Engineer: The target is an addiction module toxin of the HicA family: MKVREIIRWIEADGWFLVTTRGSHRQYKHLTKRGRVTVAGAMSDEIAPGTRASILKQAGLKERDA

The starting nanobody, numbered sequentially, is: QVQLVESGGGVVQPGRSLRLSCAASGFISPIYYEGWYRQAPGKQRELVASIYGKSGRKNYADSVKGRFTISRDNSKNTMYLQMNSLKPEDTAVYYCAKVERSYGTVSIYWGQGTQVTVSS

The two are predicted to dock like this:
């Protein structure tokens, strides 16, 4: 899964970008607490552990691939 | 001061349609994110549909996909939610929200809410 794809996934859940520092993007949600950080270039592949961490930060469950 | 005003709510029978409107008053910078949320009694507020302003990409909650359509009228900073094939489960207060983003600052605007009741 590419960085672009996980970003689209969390955006579909309502996370929106608030800050970018280098390749590190921070997202907030209007009704969920906390932040989600997504790093890397848009075309980079995401390791499974990094994907799981991002989904945990977003309060999302792994979906069928 | 920016205010968002929802309209179009009401009481309808299942299977009917409603169209919600969200009009902004005052000056708003280009909107980064806008969407419709809803809150049923005793439940958490949930995202229904959203538009990313620059790209125009639309997203829908699974529960409304294929039945609801979000749109925007460029002429008046007005966002709409067309709600078709309404079900009792859609009963909620519906809120619009807009997010303006500028250097180091995010501004979030909410409407007051409009009641939608679907009952036979």
């Amino acid at each position: 899964m590419k960085v672009r794809e996980i970003i689209r996934w969390i955006e579909a859940d309502g996370w929106f970008l608030v800050t970018t520092r280098g390749s590190h993007r921070q997202y907030k949600h209007l009704t969920k607490r906390g932040r989600v950080t997504v790093a890397g270039a848009m075309s980079d592949e995401i390791a499974p552990g990094t994907r799981a961490s991002i989904l945990k930060q977003a309060g999302l469950k792994e979906r069928d691939a | 001061q920016v205010q968002l005003v929802e309209s179009g709510g009401g009481v309808v029978q299942p299977g009917r349609s409603l169209r919600l409107s969200c009009a902004a008053s005052g000056f708003i910078s280009p909107i980064y994110y806008e969407g419709w949320y809803r809150q049923a009694p005793g439940k958490q507020r949930e995202l229904v549909a959203s538009i990313y302003g620059k790209s125009g990409r639309k997203n829908y909650a699974d529960s409304v996909k294929g039945r609801f359509t979000i749109s925007r009228d460029n002429s008046k900073n007005t966002m709409y939610l067309q709600m078709n094939s309404l079900k009792p489960e859609d009963t909620a207060v519906y809120y619009c929200a807009k997010v303006e983003r500028s250097y180091g600052t995010v501004s979030i605007y909410w409407g007051q809410g409009t009641q939608v009741t679907v009952s036979s």

Analyst: All structures and binding effects here are computed predictions, not measurements.

Engineer: The first mutant changes the binder's Y to I at position 32, in CDR1, and V to W at position 106, in CDR3. Y32 rests against target F16 and L17 and hydrogen-bonds to the L17 backbone, while V106 touches target V18. Does the pair improve or worsen predicted binding?

Analyst: Neither; it looks neutral, so the start remains the running best. I32 only grazes target L17 and V18, while W106 lies against V18 and K28. A gain at one site may offset a loss at the other.

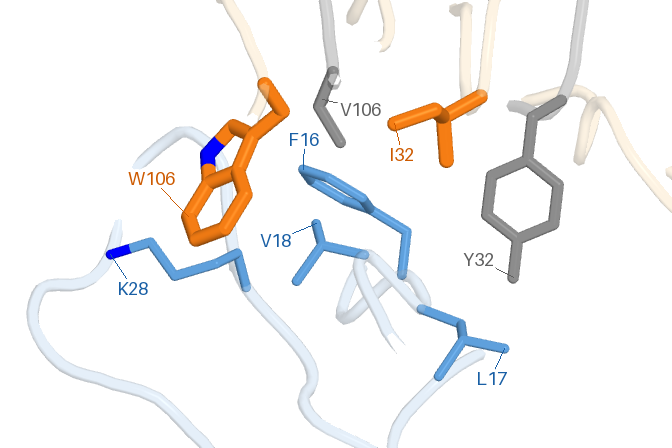
Y to I at position 32 and V to W at position 106, with old side chains gray, new ones orange, and target F16, L17, V18 and K28 blue. Here and below, any dashes link polar atoms that lie close in one sampled model; the text counts only contacts that most of the models share.

Engineer: Binder V99, in CDR3, contacts target F16 and L30. Is V to G at position 99 favourable or unfavourable?

Analyst: Unfavourable for predicted binding. No reliable pose emerges, probably because glycine leaves a gap beside those two hydrophobic residues.

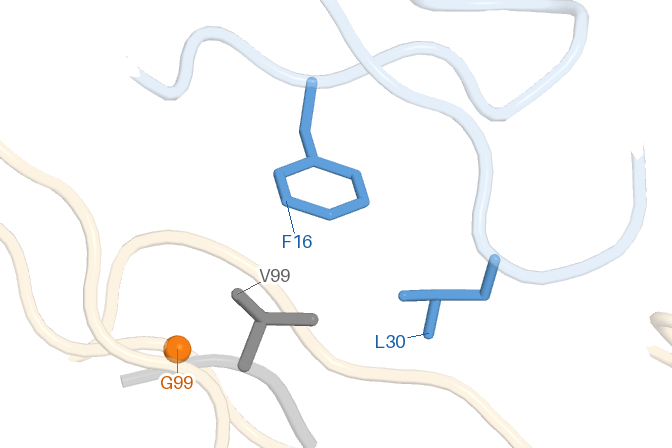
V to G at position 99, with target F16 and L30.

Engineer: Binder S29, in CDR1, has no consistent target contact. What does S to Y at position 29 do to affinity?

Analyst: It raises predicted affinity, and this mutant becomes the running best. Y29 has no consistent contact either, so the effect seems indirect. Binder L47 gains target A12 and G14, and binder Y52 trades a hydrogen bond to the target's W15 backbone for one to E11. Binder Y37 and N59 lose target T31 and A12, respectively.

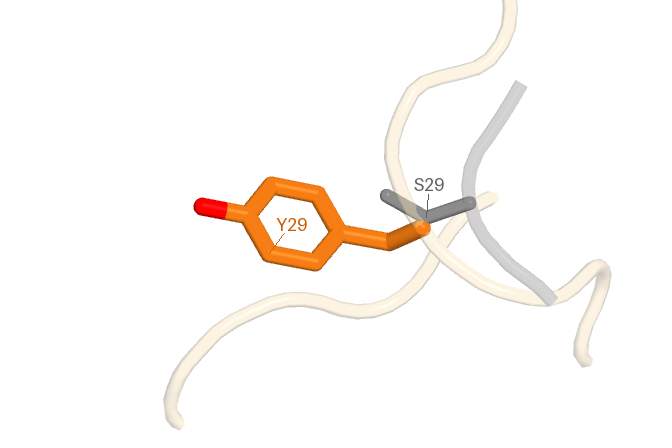
S to Y at position 29, with the old binder laid onto the new pose and no target residue near enough to draw.

Engineer: Binder Y52, in CDR2, now sits against target E11, F16 and L17, hydrogen-bonding to E11 and the L17 backbone. Is binding gained or reduced with Y to S at position 52?

Analyst: Greatly reduced, in the prediction, with no dependable pose. Serine keeps a hydroxyl but presumably cannot match the ring's reach or packing.

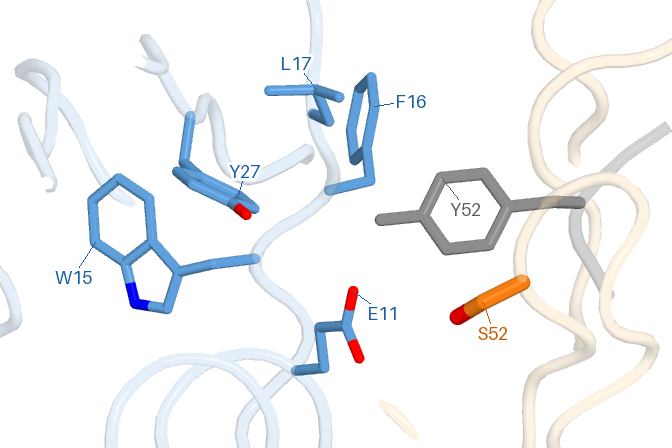
Y to S at position 52, with target E11, F16 and L17.

Engineer: Take Y to N at position 32 with Y to E at position 52. Both tyrosines touch target F16 and L17, and Y52 also bonds to E11. Does this improve or worsen binding?

Analyst: It worsens predicted binding sharply. N32 keeps the L17 backbone bond without the packing, and E52 puts a negative charge near target E11. Binder L47 loses target A12 and D13, and binder D62 loses its salt bridge to target R63. Repulsion and the missing rings may both contribute.

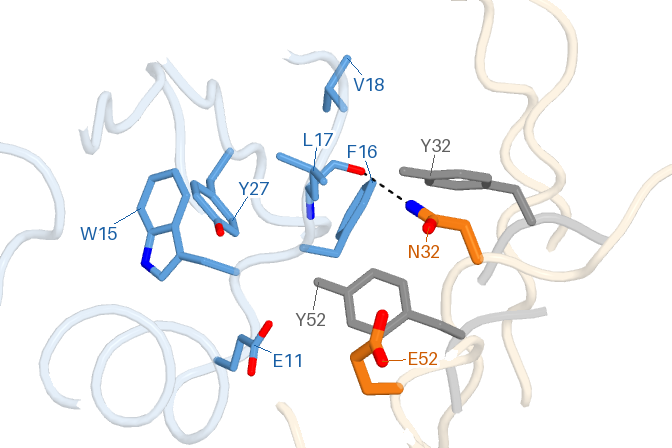
Y to N at position 32 and Y to E at position 52, with target E11, F16 and L17.

Engineer: Is Y to Q at position 32 alone favourable or unfavourable? It replaces the ring lying against target F16 and L17.

Analyst: It is predicted to be unfavourable. Q32 still bonds to the L17 backbone but loses the packing, and among other shifts binder L47 leaves target A12, D13 and G14. The hydrogen bond apparently supplies only part of what tyrosine offers.

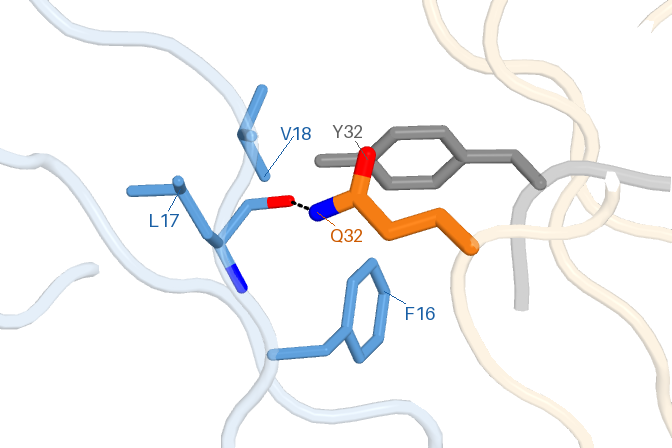
Y to Q at position 32, with target F16, L17 and V18.

Engineer: What does Y to R at position 52 do to affinity, given the tyrosine's contacts with target E11, F16 and L17?

Analyst: It reduces expected affinity severely, and no trustworthy pose results. Arginine could in principle pair with E11, but a flexible, charged chain seems a poor substitute for a ring against F16 and L17.

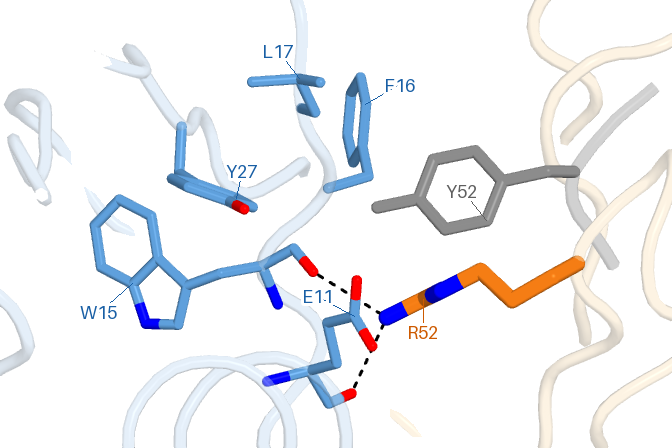
Y to R at position 52, with target E11, F16 and L17.

Engineer: Y to W at position 52 swaps the ring that meets target E11, F16 and L17 for a larger one. Is binding gained or reduced?

Analyst: Predicted binding is much reduced. The pose shifts, and W52 touches target E11, W15 and F16 with neither of tyrosine's hydrogen bonds. Binder L47 also loses target D13 and G14. The site appears to need tyrosine's shape or hydroxyl as well as an aromatic surface.

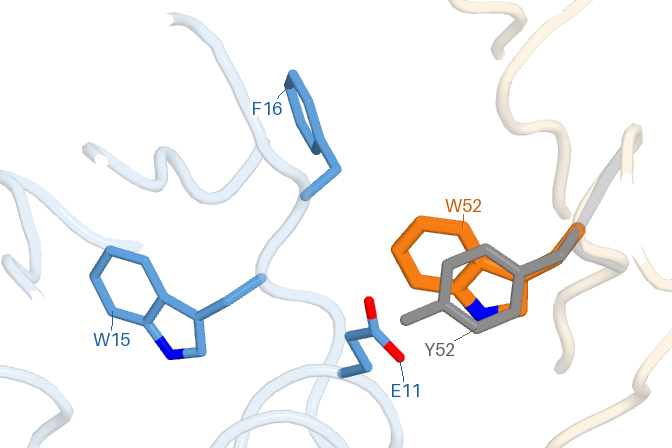
Y to W at position 52, with target E11, W15 and F16 and the old binder laid onto the new pose.

Engineer: Binder Y33, in CDR1, touches target F16, as does Y52 with its bonds to E11 and L17. Does Y to K at position 33 with Y to F at position 52 improve or worsen binding?

Analyst: It greatly worsens modelled binding, leaving no credible pose. Position 33 trades a ring for a charge and position 52 loses its hydroxyl. Either could be responsible.

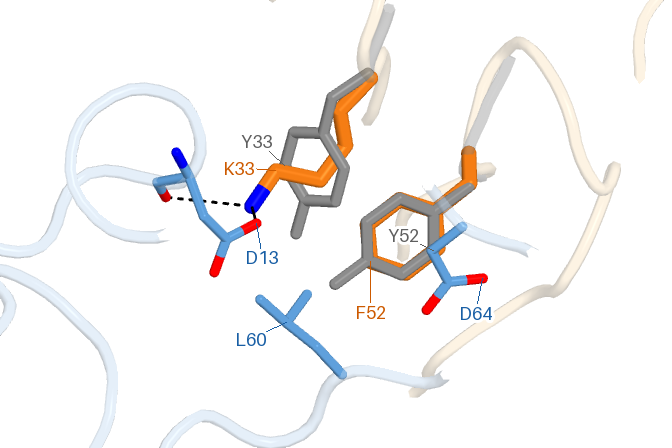
Y to K at position 33 and Y to F at position 52, with target D13, L60 and D64 and the old binder laid onto the new pose.

Engineer: Consider Y to P at position 32 with Y to I at position 33. Both tyrosines contact target F16, and Y32 also holds L17. Favourable or unfavourable?

Analyst: Strongly unfavourable, as computed, with no reliable placement of the binder. Two rings leave F16, and proline may also distort CDR1, but these effects cannot be separated.

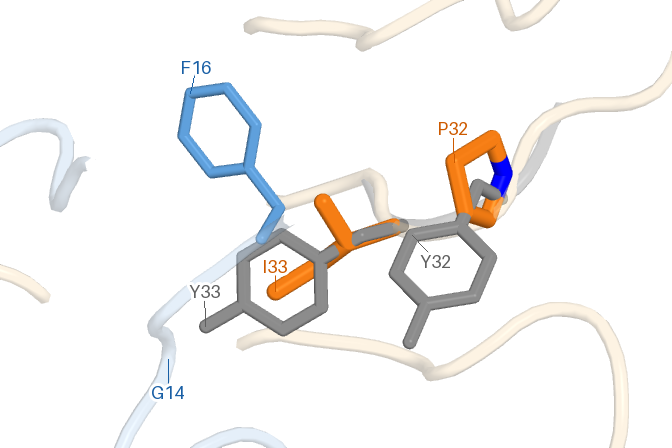
Y to P at position 32 and Y to I at position 33, with target G14 and F16 and the old binder laid onto the new pose.

Engineer: What does Y to W at position 33 do to affinity, where the tyrosine leans on target F16?

Analyst: It lowers predicted affinity steeply. There is no dependable pose to explain why, though the larger ring may not fit.

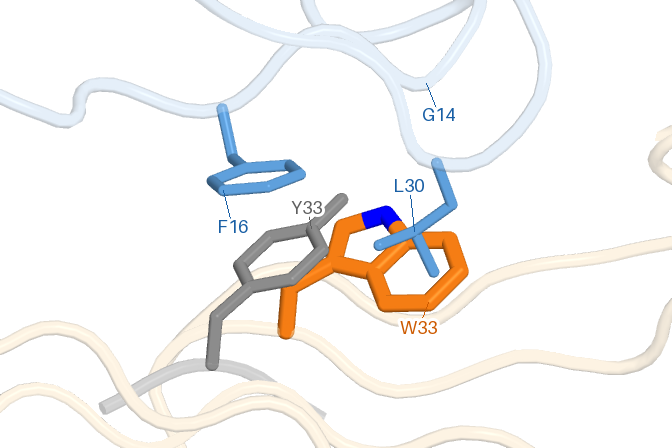
Y to W at position 33, with target G14, F16 and L30.

Engineer: Binder I108, in CDR3, touches target L30. Is binding gained or reduced with I to D at position 108?

Analyst: Gained, in the prediction, so D108 joins Y29 in the running best. Aspartate still touches L30, and binder V99 regains contact with that residue. The position evidently does not require a hydrophobic side chain, although these contacts do not fully explain the gain.

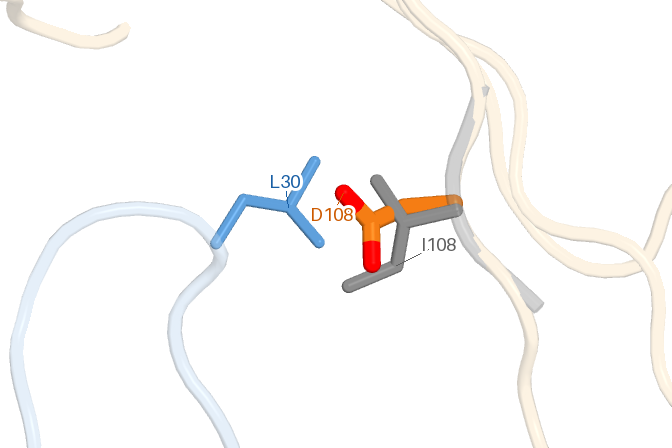
I to D at position 108, with target L30.

Engineer: Binder R101, in CDR3, hydrogen-bonds to the target's V18 backbone, and Y32 holds target F16 and L17. Does Y to L at position 32 with R to H at position 101 improve or worsen binding?

Analyst: It worsens predicted binding. L32 contacts V18 instead, and H101 only brushes it. Losing both backbone bonds and the ring probably outweighs a new salt bridge between binder D108 and target K28.

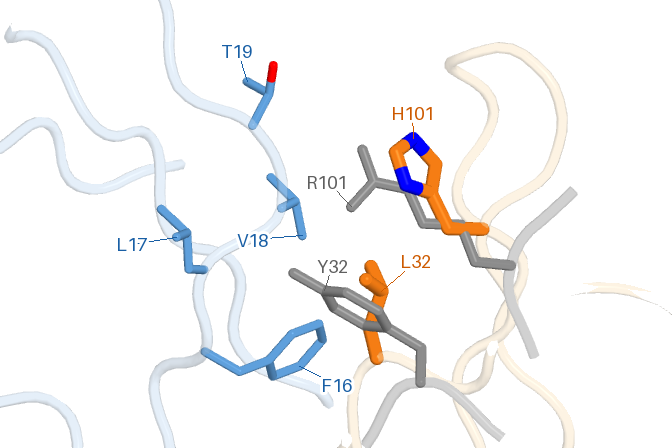
Y to L at position 32 and R to H at position 101, with target F16, L17 and V18.

Engineer: Is R to K at position 101 with V to T at position 106 favourable or unfavourable? R101 bonds to the target's V18 backbone, and V106 now just grazes target K28.

Analyst: Favourable for predicted binding, and both mutations enter the running best. K101 keeps the backbone bond, T106 hydrogen-bonds to K28, and binder D108 forms a salt bridge with K28. Polar partners for that lysine plausibly explain the gain, though this pair alone cannot assign credit.

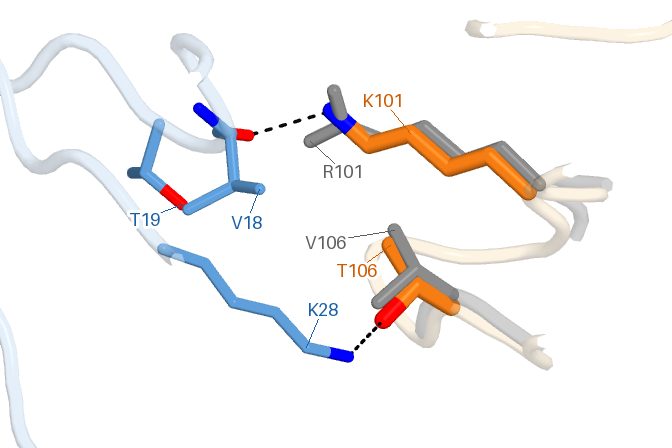
R to K at position 101 and V to T at position 106, with target V18, T19 and K28.

Engineer: What does Y to Q at position 32 with Y to W at position 52 do to affinity? Both tyrosines still contact target F16 and L17, and Y52 bonds to E11.

Analyst: It cuts computed affinity heavily. Q32 retains only the L17 backbone bond, W52 touches E11 and F16 without hydrogen bonds, and binder L47 loses target A12 through G14. That fits the earlier cost of each mutation alone.

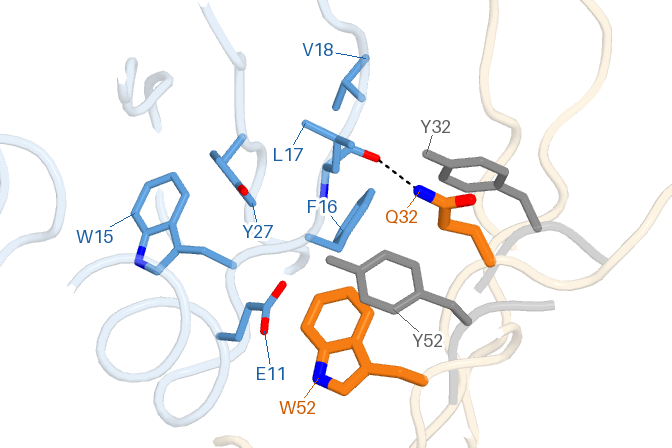
Y to Q at position 32 and Y to W at position 52, with target E11, F16 and L17.

Engineer: On this running best, is binding gained or reduced with only Y to W at position 52, replacing the tyrosine bonded to target E11 and L17?

Analyst: Predicted binding is again greatly reduced. W52 meets E11 and F16 but loses L17 and both hydrogen bonds, and the bridge from binder D62 to target R63 disappears. The CDR3 changes apparently cannot compensate.

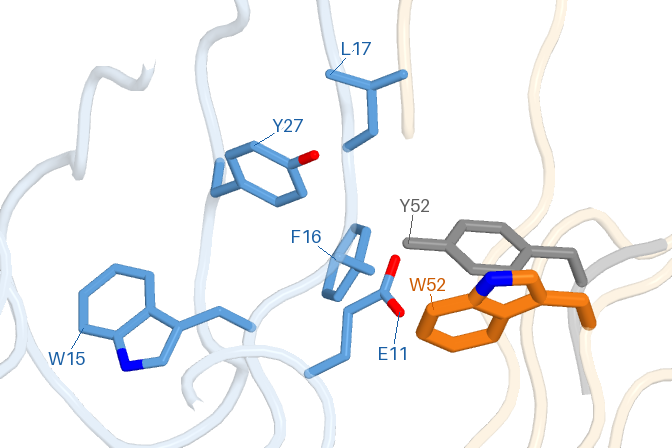
Y to W at position 52, with target E11, F16 and L17.

Engineer: Binder K101 bonds to the target's V18 backbone. Does K to R at position 101 improve or worsen binding?

Analyst: Neither; the prediction looks neutral, and K101 stays. Arginine makes the same bond, which suggests that T106 accounts for the gain from the earlier pair.

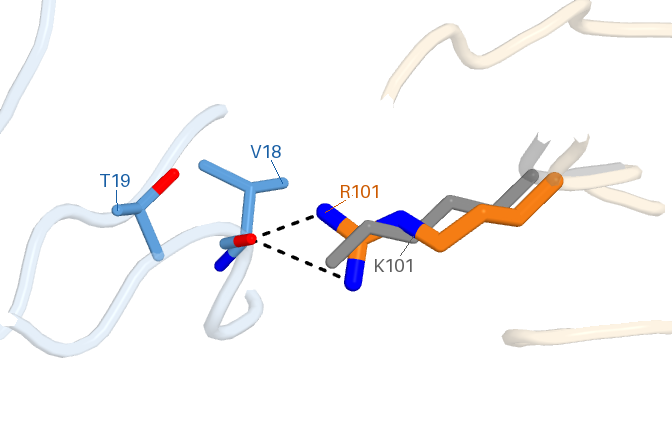
K to R at position 101, with target V18 and T19.

Engineer: Binder Y33 touches target F16, and T106 bonds to target K28. Is Y to F at position 33 with T to V at position 106 favourable or unfavourable?

Analyst: Highly unfavourable for modelled binding. F33 contacts target G14, F16 and L30, while V106 touches V18 and gives up the K28 bond. Binder Y32 also loses its hold on F16 and L17. Both the disturbed CDR1 contacts and the missing bond may matter.

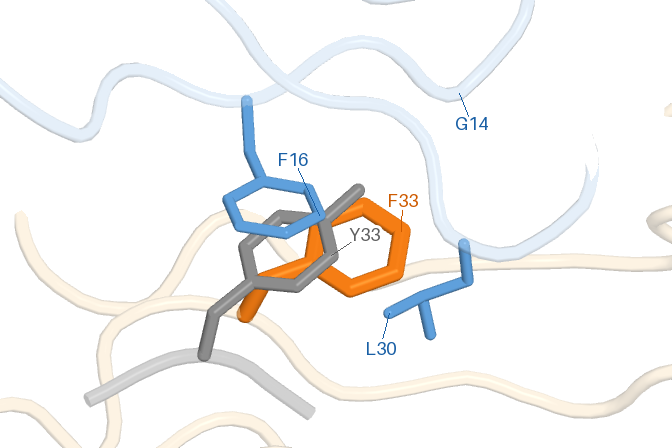
Y to F at position 33, with target G14, F16 and L30.

Engineer: Which design is best overall?

Analyst: The one carrying S to Y at position 29, R to K at position 101, V to T at position 106 and I to D at position 108. It is predicted to bind far better than the start, with a confidently modelled interface.

Its sequence is: QVQLVESGGGVVQPGRSLRLSCAASGFIYPIYYEGWYRQAPGKQRELVASIYGKSGRKNYADSVKGRFTISRDNSKNTMYLQMNSLKPEDTAVYYCAKVEKSYGTTSDYWGQGTQVTVSS

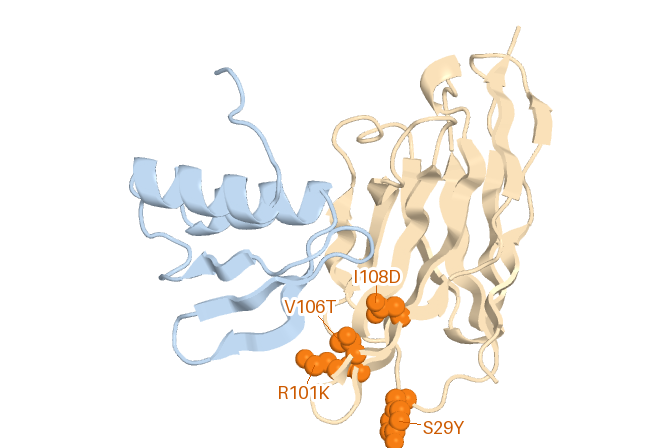
The final complex, with the target pale blue, the binder pale orange and side chains that differ from the start as orange spheres.

Engineer: What does this target want from a binder?

Analyst: The predictions favour tyrosines at binder positions 32, 33 and 52, gathered around F16 on a target strand. Y32 and Y52 also bond to the target's L17 backbone, and Y52 to E11 in the helix. Binder V99 adds hydrophobic packing against target F16 and L30.

In CDR3, they favour lysine or arginine at 101 for the target's V18 backbone, and threonine at 106 with aspartate at 108 for target K28. In CDR1, tyrosine at 29 helps without steady contact. Framework residues Y37, R45 and W110 cover the target loop at L30 and T31, and binder L47 covers target A12 through G14, though no mutant tests them.

The predictions argue against replacing Y33 or Y52, even with another aromatic residue, since every mutant that does so fares far worse. They also disfavour glutamine at 32, glycine at 99 and, probably, a negative charge beside target E11.